# Minibinder variants against a Streptomyces nuclear transport factor 2 family protein

Target sequence: MTTQTDHAEIRALVHRLFRALDERRFTAGWARDLLTDDVRMETPLGTSQGTDAVRATEEALGRYDRTQHIASGVILDTDAGTEWVTASWNALMTHVHHDATLQQRGADADPLFTVGGRFEAELRRTPNGWRFSRVAVRPIWTKGQPPLGVGAKSA

Starting binder sequence: MEGLSEENRALLEKALAYAKAEGWSDEAKELMIEQTEKSPGPVEMIHKFAWMPPEDADRELAEAKRKQ

Folding the sequences together gives this model.
């Protein structure tokens, strides 16, 4: 079924996913080595699949100037089936607002929006290694002001 | 959903679908709609409600009822 080497690979993928979200190499195909072609992304702002999931993720991150996603406490469960592994981890997700957002809000604007939550994911073995096939985030708490509908979009 | 742009209505609908799946009451979901429609920043309000766990949404509903 799965081996100790597989578990190490999957744990590394969790951290590589979060690094990719923060590095924002959107034009370089950041998703190729991390996600399946049919990945399902589930967030409080919607569920999406495939290329729509990649686009939705990029749009969400683009609401902020910078982000830092920290993962800890990765738990793997191989009893979910023979062809995939489930993973869960705690996440601390800090977002730094664009200067334009801070200017619009005025002198007392909070530069940060932070979400503490839990990720739940499924991973599938492919010929080229393990990939996320489902990623879901469930919030536990938030701090700060959420983003505005700025960026490239009109009101 | 009156007064919302097409994009903001679509976003609110996605947030409401998530809220339904997470077990929000009909009344709490109506509060999200009402507060979003009244807000000068609809996207900000949608994010505020969407990232709430259900317990926080219930607290917001109780507070809103107390003020009525």
């Amino acid at each position: 079924m799965t081996t100790q080497t597989d578990h190490a690979e999957i744990r590394a993928l969790v951290h590589r996913l979060f690094r990719a979200l923060d590095e924002r190499r959107f034009t370089a195909g950041w998703a190729r080595d991390l996600l399946t072609d049919d990945v399902r992304m589930e967030t409080p702002l919607g569920t999406s699949q495939g290329t729509d999931a990649v686009r939705a993720t990029e749009e969400a991150l683009g609401r902020y100037d910078r982000t830092q996603h920290i993962a800890s406490g990765v738990i793997l469960d191989t009893d979910a089936g023979t062809e995939w592994v489930t993973a869960s981890w705690n996440a601390l997700m800090t977002h730094v607002h664009h200067d334009a957002t801070l200017q619009q809000r005025g002198a007392d604007a909070d530069p940060l929006f932070t979400v503490g939550g839990r990720f739940e994911a499924e991973l599938r073995r492919t010929p080229n290694g393990w990939r996320f096939s489902r990623v879901a985030v469930r919030p536990i708490w938030t701090k700060g002001q959420p983003p505005l509908g700025v960026g490239a979009k009109s009101a | 959903m009156e007064g919302l742009s097409e994009e903001n209505r679509a976003l609110l609908e996605k947030a409401l679908a998530y809220a339904k799946a997470e077990g929000w009451s009909d009344e709490a979901k109506e509060l999200m709609i009402e507060q979003t429609e009244k807000s000068p920043g609809p996207v900000e309000m949608i994010h505020k409600f969407a990232w709430m766990p259900p317990e926080d949404a219930d607290r917001e509903l109780a507070e809103a009822k107390r003020k009525q």

All structures and outcomes here are computed, not measured in the laboratory.

## Lys14Asp/Glu44Gly/His47Phe

The starting binder is the first template, the design on which mutants are built and against which they are judged. Its Lys14, in helix 1, touches target Gly46. In helix 3, Glu44 forms a salt bridge with target Arg105 and meets Pro146 and Leu148, while His47 rests against target Leu45, Arg63, Pro146 and Pro147. Would Lys14Asp/Glu44Gly/His47Phe make the binder better?

Result: Probably not; it looks far worse, with no reliable bound structure. Glycine cannot keep the salt bridge and tends to weaken helices, but any of the three changes could be responsible.

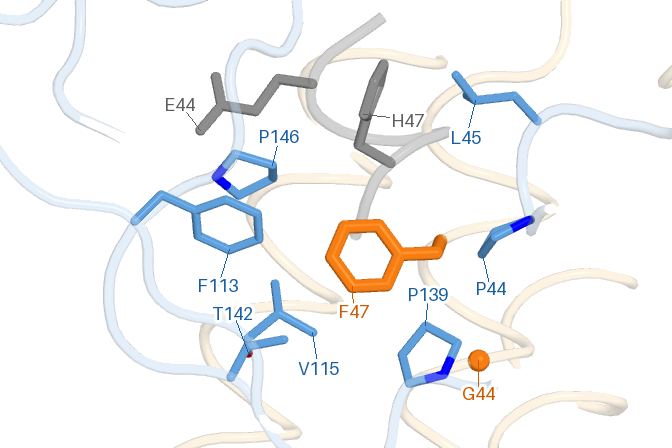
His47Phe and Glu44Gly, with old side chains gray, new ones orange, and target residues including Leu45, Phe113 and Pro146 blue. Dashes in these pictures mark polar contacts in a single prediction; the discussion ignores those that don't recur across predictions.

## Leu11His

Binder Leu11, in helix 1, lies against target Leu45. Would you expect Leu11His to destabilise the complex?

Result: Yes, the complex is predicted to be less stable, and the binder's placement becomes uncertain. Polar histidine is probably a poorer partner for the target's hydrophobic leucine.

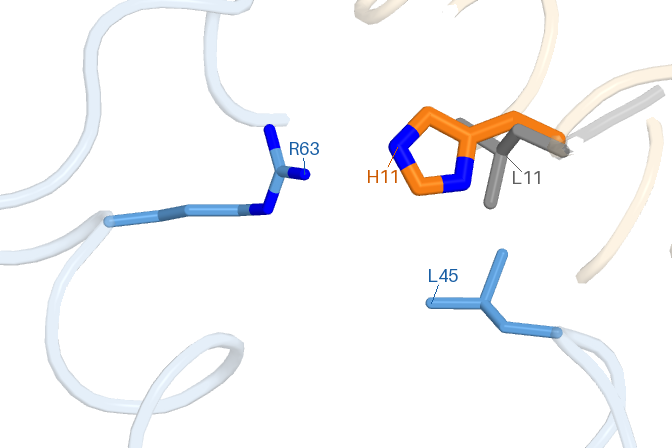
Leu11His beside target Leu45 and Arg63.

## Trp51Phe

Binder Trp51, in helix 3, covers target Pro44, Val115, Val137 and Pro139. Does the Trp51Phe mutant outperform the template at binding?

Result: Yes, it is predicted to, and it becomes the template. Phe51 trades target Val137 for Leu45 and keeps the other partners. Binder His47 gains target Phe113 and loses Arg63, while binder Val43 loses target Leu148. The smaller ring may settle more easily into this hydrophobic patch, at least in this sequence.

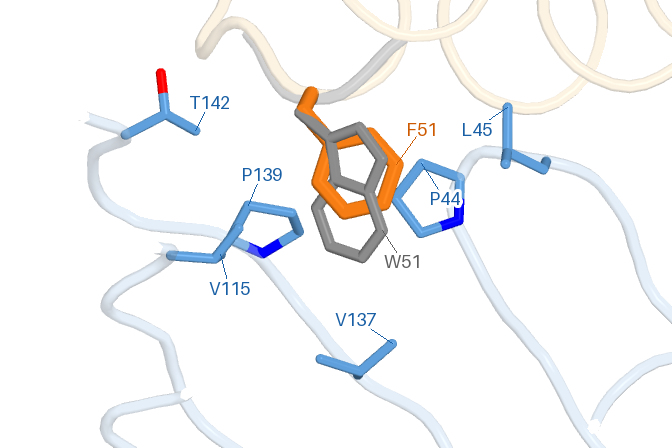
Trp51Phe among target Pro44, Leu45, Val115, Val137 and Pro139.

## Phe51Thr

Binder Phe51 now sits on target Pro44, Leu45, Val115 and Pro139. Would swapping the template for the Phe51Thr mutant improve our hit?

Result: No, the prediction is a large setback, with no dependable binding geometry. Threonine is probably too small and polar to cover the patch as an aromatic ring does.

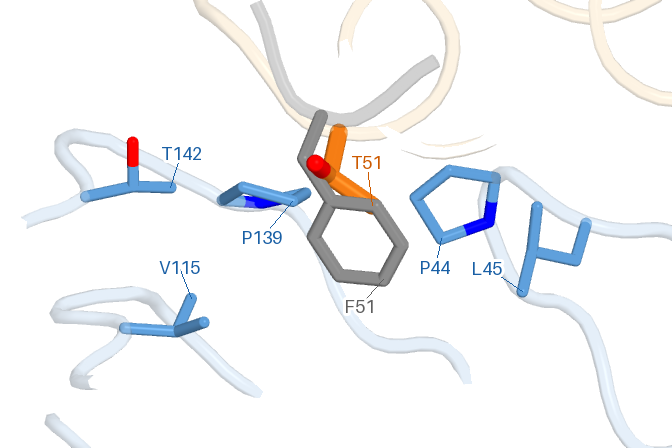
Phe51Thr overlaid on the template's pose, near target Pro44, Leu45, Val115 and Pro139.

## Ile46Ala

Binder Ile46, in helix 3, only grazes target Leu45. Would Ile46Ala make the binder better?

Result: Probably not; it looks far worse, and no convincing complex emerges. So slight a contact does not explain the loss. Isoleucine may instead support the binder's own fold.

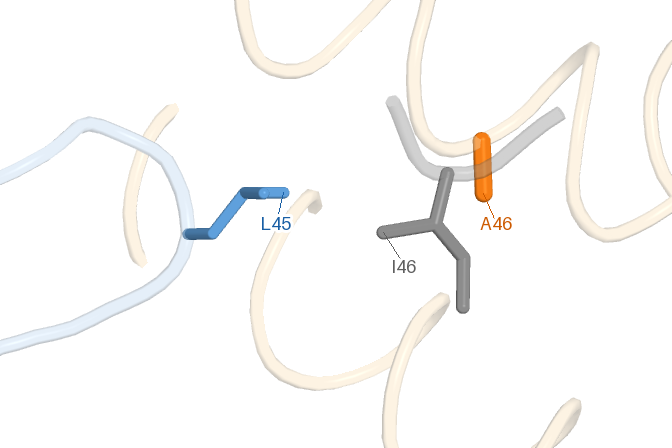
Ile46Ala beside target Leu45.

## Leu12Ala/Lys14Arg/His47Tyr

Binder Leu12, in helix 1, has no lasting contact with the target. Lys14 meets target Gly46, and His47 lies against target Leu45, Phe113, Pro146 and Pro147. Would you expect Leu12Ala/Lys14Arg/His47Tyr to destabilise the complex?

Result: Yes, it is predicted to be much less stable, and its contacts cannot be assigned. Tyrosine might crowd the histidine's site, or alanine might loosen the binder's core; the effects cannot be separated.

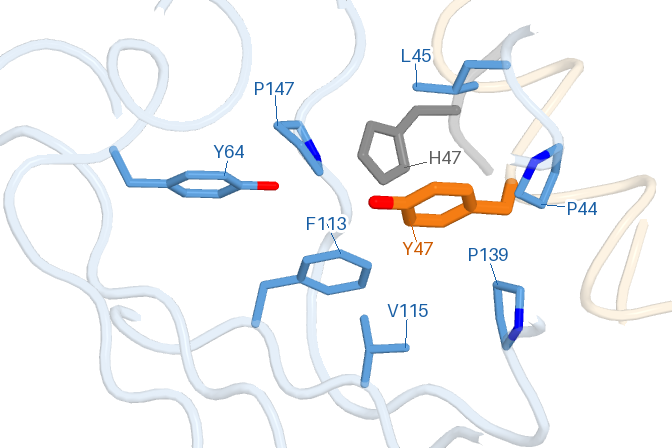
His47Tyr among target Leu45, Tyr64, Phe113 and Pro147.

## Gly41Asp

Binder Gly41 sits in a loop just before helix 3 and makes no consistent target contact. Does the Gly41Asp mutant outperform the template at binding?

Result: Yes, it is predicted to do so by a wide margin, and it becomes the template. Asp41 touches target Leu148 and hydrogen-bonds to the backbone of target Gly149. This probably anchors the binder to a target loop where glycine had no side chain to offer.

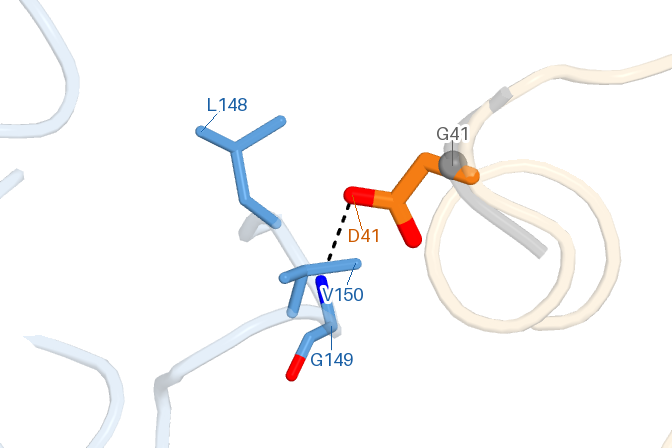
Gly41Asp beside target Leu148, Gly149 and Val150.

## Lys14Phe/Asp41Glu/Ile46Leu

In the binder, Lys14 touches target Gly46, Asp41 holds target Leu148 and Gly149, and Ile46 brushes target Leu45. Would swapping the template for Lys14Phe/Asp41Glu/Ile46Leu improve our hit?

Result: No, it is a large computed setback that leaves the bound arrangement unclear. Two changes are chemically mild, yet glutamate's extra length could misplace the hydrogen bond and leucine's different branching could disturb packing. The bulky phenylalanine is an equally plausible cause.

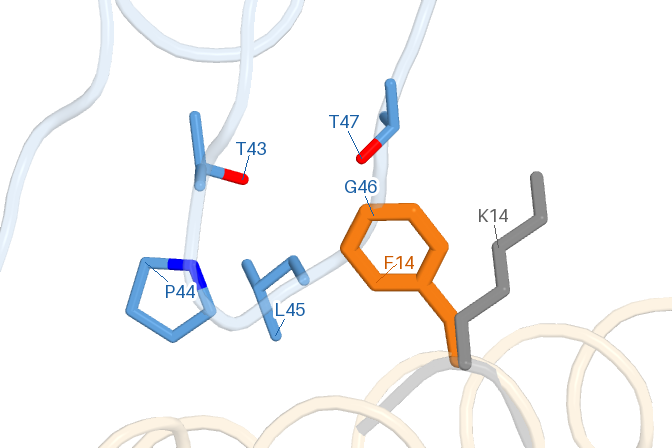
Lys14Phe overlaid on the template's pose, near target Leu45, Gly46 and Thr47.

## Glu44Arg/Ile46Leu/Phe51Arg

Binder Glu44 pairs with target Arg105 and touches Leu148. Ile46 skims target Leu45, and Phe51 covers the hydrophobic patch around target Pro44. Would Glu44Arg/Ile46Leu/Phe51Arg make the binder better?

Result: Probably not; it looks far worse and cannot be placed reliably. One arginine would face a like charge and the other a nonpolar surface, so both are plausible contributors.

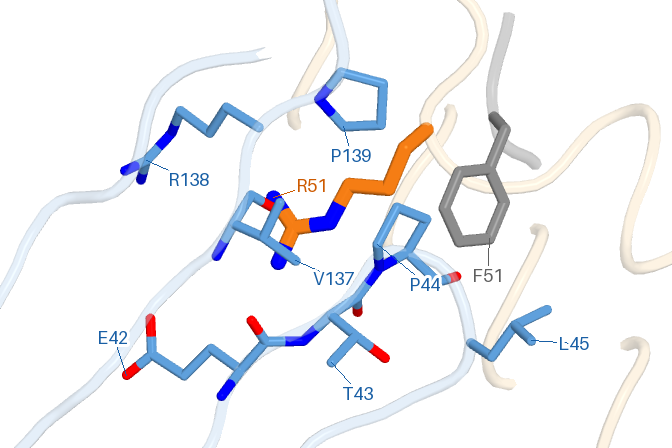
Phe51Arg overlaid on the template's pose, near target Pro44, Val137, Arg138 and Pro139.

## Asp41Tyr/Ala50Arg/Pro53Leu

Binder Asp41 engages target Leu148 and Gly149. Ala50, in helix 3, sits against target Pro44, and Pro53, in the following loop, touches target Ile140. Would you expect Asp41Tyr/Ala50Arg/Pro53Leu to destabilise the complex?

Result: Yes, strong destabilisation is predicted, with no trustworthy bound structure. Possible causes include losing the aspartate's hydrogen bond, forcing arginine into an alanine-sized space, and loosening the proline loop.

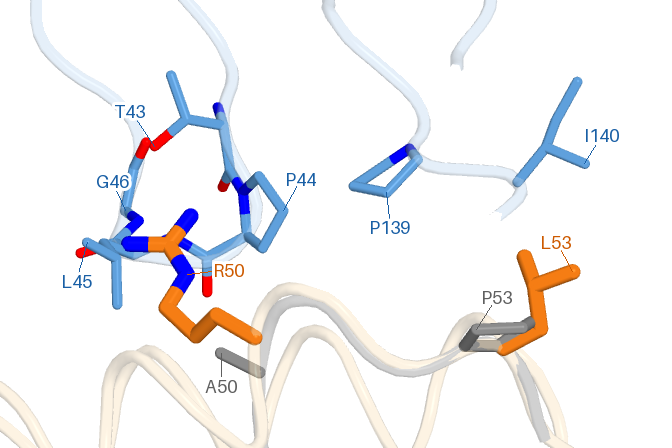
Ala50Arg and Pro53Leu overlaid on the template's pose, near target Pro44, Leu45 and Ile140.

## Asp41Gly/Ala50Met/Pro53Ser

The same binder residues are involved: Asp41 at target Leu148 and Gly149, Ala50 at target Pro44, and Pro53 at target Ile140. Does Asp41Gly/Ala50Met/Pro53Ser outperform the template at binding?

Result: No, it is predicted to underperform badly, and its position on the target is unresolved. Returning to glycine undoes a large gain and may be enough to explain this, so the other two changes are hard to judge.

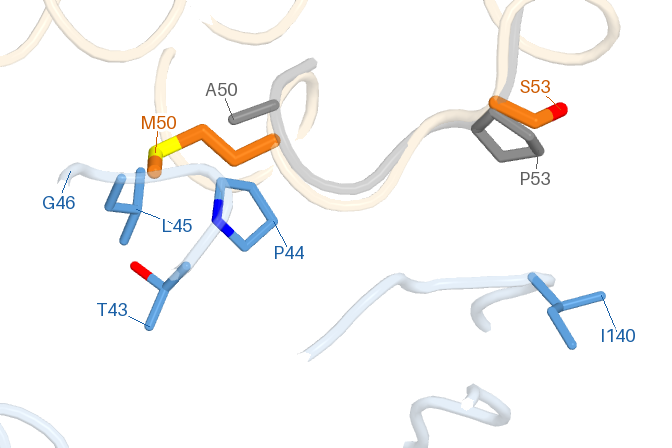
Ala50Met and Pro53Ser overlaid on the template's pose, near target Pro44, Leu45 and Ile140.

## Glu44Lys

Binder Glu44 makes the salt bridge to target Arg105 and leans on target Leu148. Would swapping the template for Glu44Lys improve our hit?

Result: No, a large setback is predicted. Lys44 touches target Pro146 in place of both former partners, and binder Asp41 also loses target Leu148. Because this change stands alone, it suggests that a negative charge opposite target Arg105 matters.

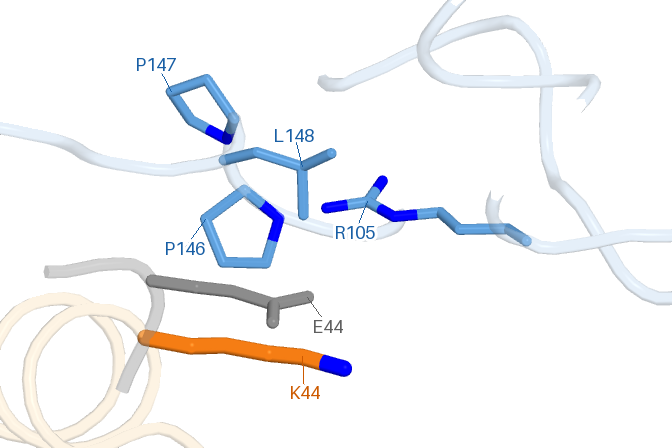
Glu44Lys near target Arg105, Pro146, Pro147 and Leu148.

## Asp41Glu/Glu44Lys/Pro53Arg

Binder Asp41 bonds to target Gly149 and Glu44 pairs with target Arg105, while both touch target Leu148. Binder Pro53 meets target Ile140. Would Asp41Glu/Glu44Lys/Pro53Arg make the binder better?

Result: Probably not; it looks far worse. Glu41 lacks the hydrogen bond and scarcely reaches target Leu148, and Lys44 puts a positive charge near target Arg105. Arg53 keeps target Ile140, and binder Phe51 gains target Thr142. The charge reversal, already very costly alone, could account for the outcome.

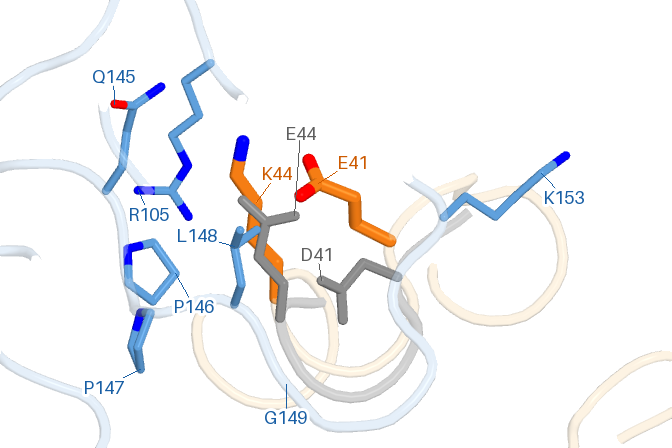
Glu44Lys and Asp41Glu near target Arg105, Pro146, Leu148 and Gly149.

## His47Trp/Ala50Trp/Phe51Trp

Along binder helix 3, His47 contacts target Leu45, Phe113, Pro146 and Pro147, Ala50 meets target Pro44, and Phe51 covers target Pro44, Leu45, Val115 and Pro139. Would you expect His47Trp/Ala50Trp/Phe51Trp to destabilise the complex?

Result: Yes, the modelled complex is greatly destabilised and has no well-defined arrangement. Three large rings probably overfill this face. Tryptophan fits at binder position 51 in the starting design, so suspicion falls more on positions 47 and 50.

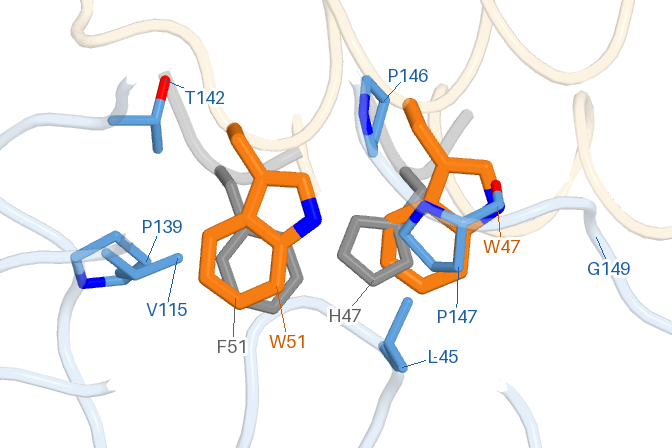
His47Trp and Phe51Trp near target Leu45, Val115, Pro139 and Pro147.

## Leu11Phe

Binder Leu11 still rests on target Leu45. Does the Leu11Phe mutant outperform the template at binding?

Result: No, they are predicted to perform alike, so the template stays. Phe11 keeps target Leu45. Binder Tyr18 gains a hydrogen bond to the backbone of target Val137, and Phe51 gains target Phe113, but binder Lys14 and His47 lose target Gly46 and Pro146 respectively. Either hydrophobic side chain seems to serve, and the other shifts may cancel out.

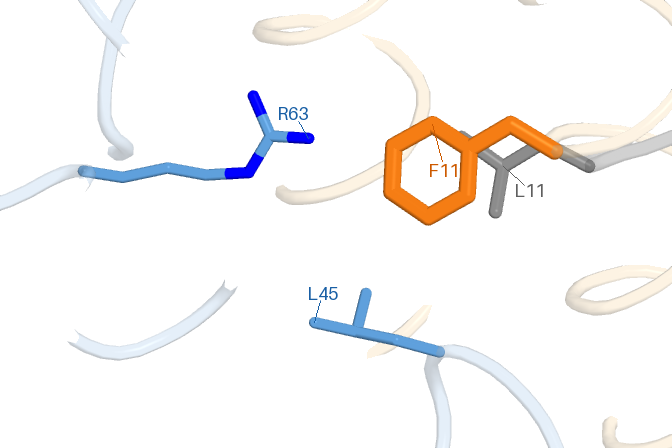
Leu11Phe beside target Leu45 and Arg63.

## Leu11Phe/Glu22Gln/Phe51Trp

In binder helix 1, Leu11 touches target Leu45 and Glu22 forms a salt bridge with target Arg138. Binder Phe51 lies on target Pro44, Leu45, Val115 and Pro139. Would swapping the template for Leu11Phe/Glu22Gln/Phe51Trp improve our hit?

Result: Yes, an improvement is predicted, and all three changes are kept. Phe11 stays on target Leu45, Gln22 lies against target Arg138 without a salt bridge, and Trp51 adds target Phe113 and Val137 to the smaller ring's partners. Binder Tyr18 hydrogen-bonds to the backbone of target Val137, His47 trades target Pro146 for Arg63, and Asp41 loses target Leu148.

Broader hydrophobic coverage may help, but no single change earns the credit. Leu11Phe alone is neutral, and phenylalanine beats tryptophan at position 51 in the starting binder, so the preferred ring may depend on the surrounding sequence.

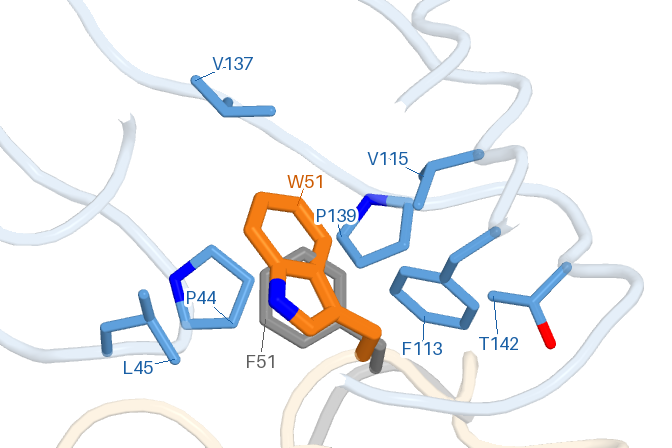
Phe51Trp among target Pro44, Leu45, Phe113, Val115, Val137 and Pro139.

## What does this target want from a binder?

The best design overall carries Leu11Phe/Glu22Gln/Gly41Asp relative to the start, with tryptophan back at position 51. It is predicted to bind far better than the starting binder, and its interface is modelled with confidence.

Final binder sequence: MEGLSEENRAFLEKALAYAKAQGWSDEAKELMIEQTEKSPDPVEMIHKFAWMPPEDADRELAEAKRKQ

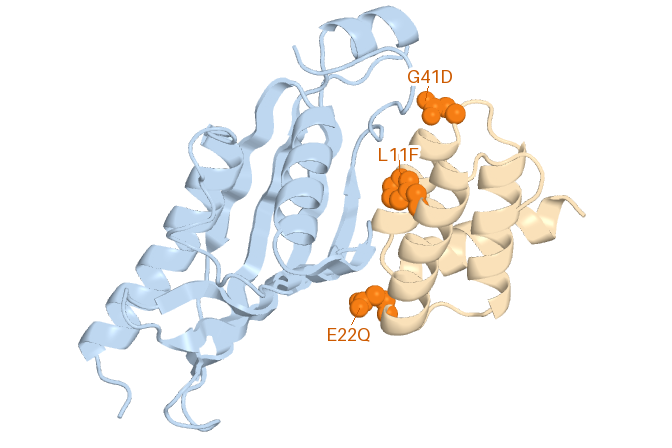
The whole final complex, with the target pale blue, the binder pale orange, and the side chains changed by Leu11Phe/Glu22Gln/Gly41Asp as orange spheres.

The predictions favor an aromatic ring at binder position 51, over target Pro44, Leu45, Val115 and Pro139, and leucine or phenylalanine at position 11, against target Leu45. They also favor two acidic anchors on the binder: Asp41, bonded to the backbone of target Gly149, and Glu44, paired with target Arg105. Binder Ile46 appears important despite its minimal contact, whereas position 22 can be neutral opposite target Arg138, at least in the final sequence.

Binder Lys14, His47, Ala50 and Pro53 are sensible to keep, although they are only ever changed in combination. Binder Tyr18, Val43 and Lys48 also touch the target but are untested.

The predictions argue against a positive charge at binder position 44, threonine at 51, histidine at 11, alanine at 46 and glycine at 41. With less certainty, they also discourage arginine at 51 and bulkier side chains at 41, 47 and 50.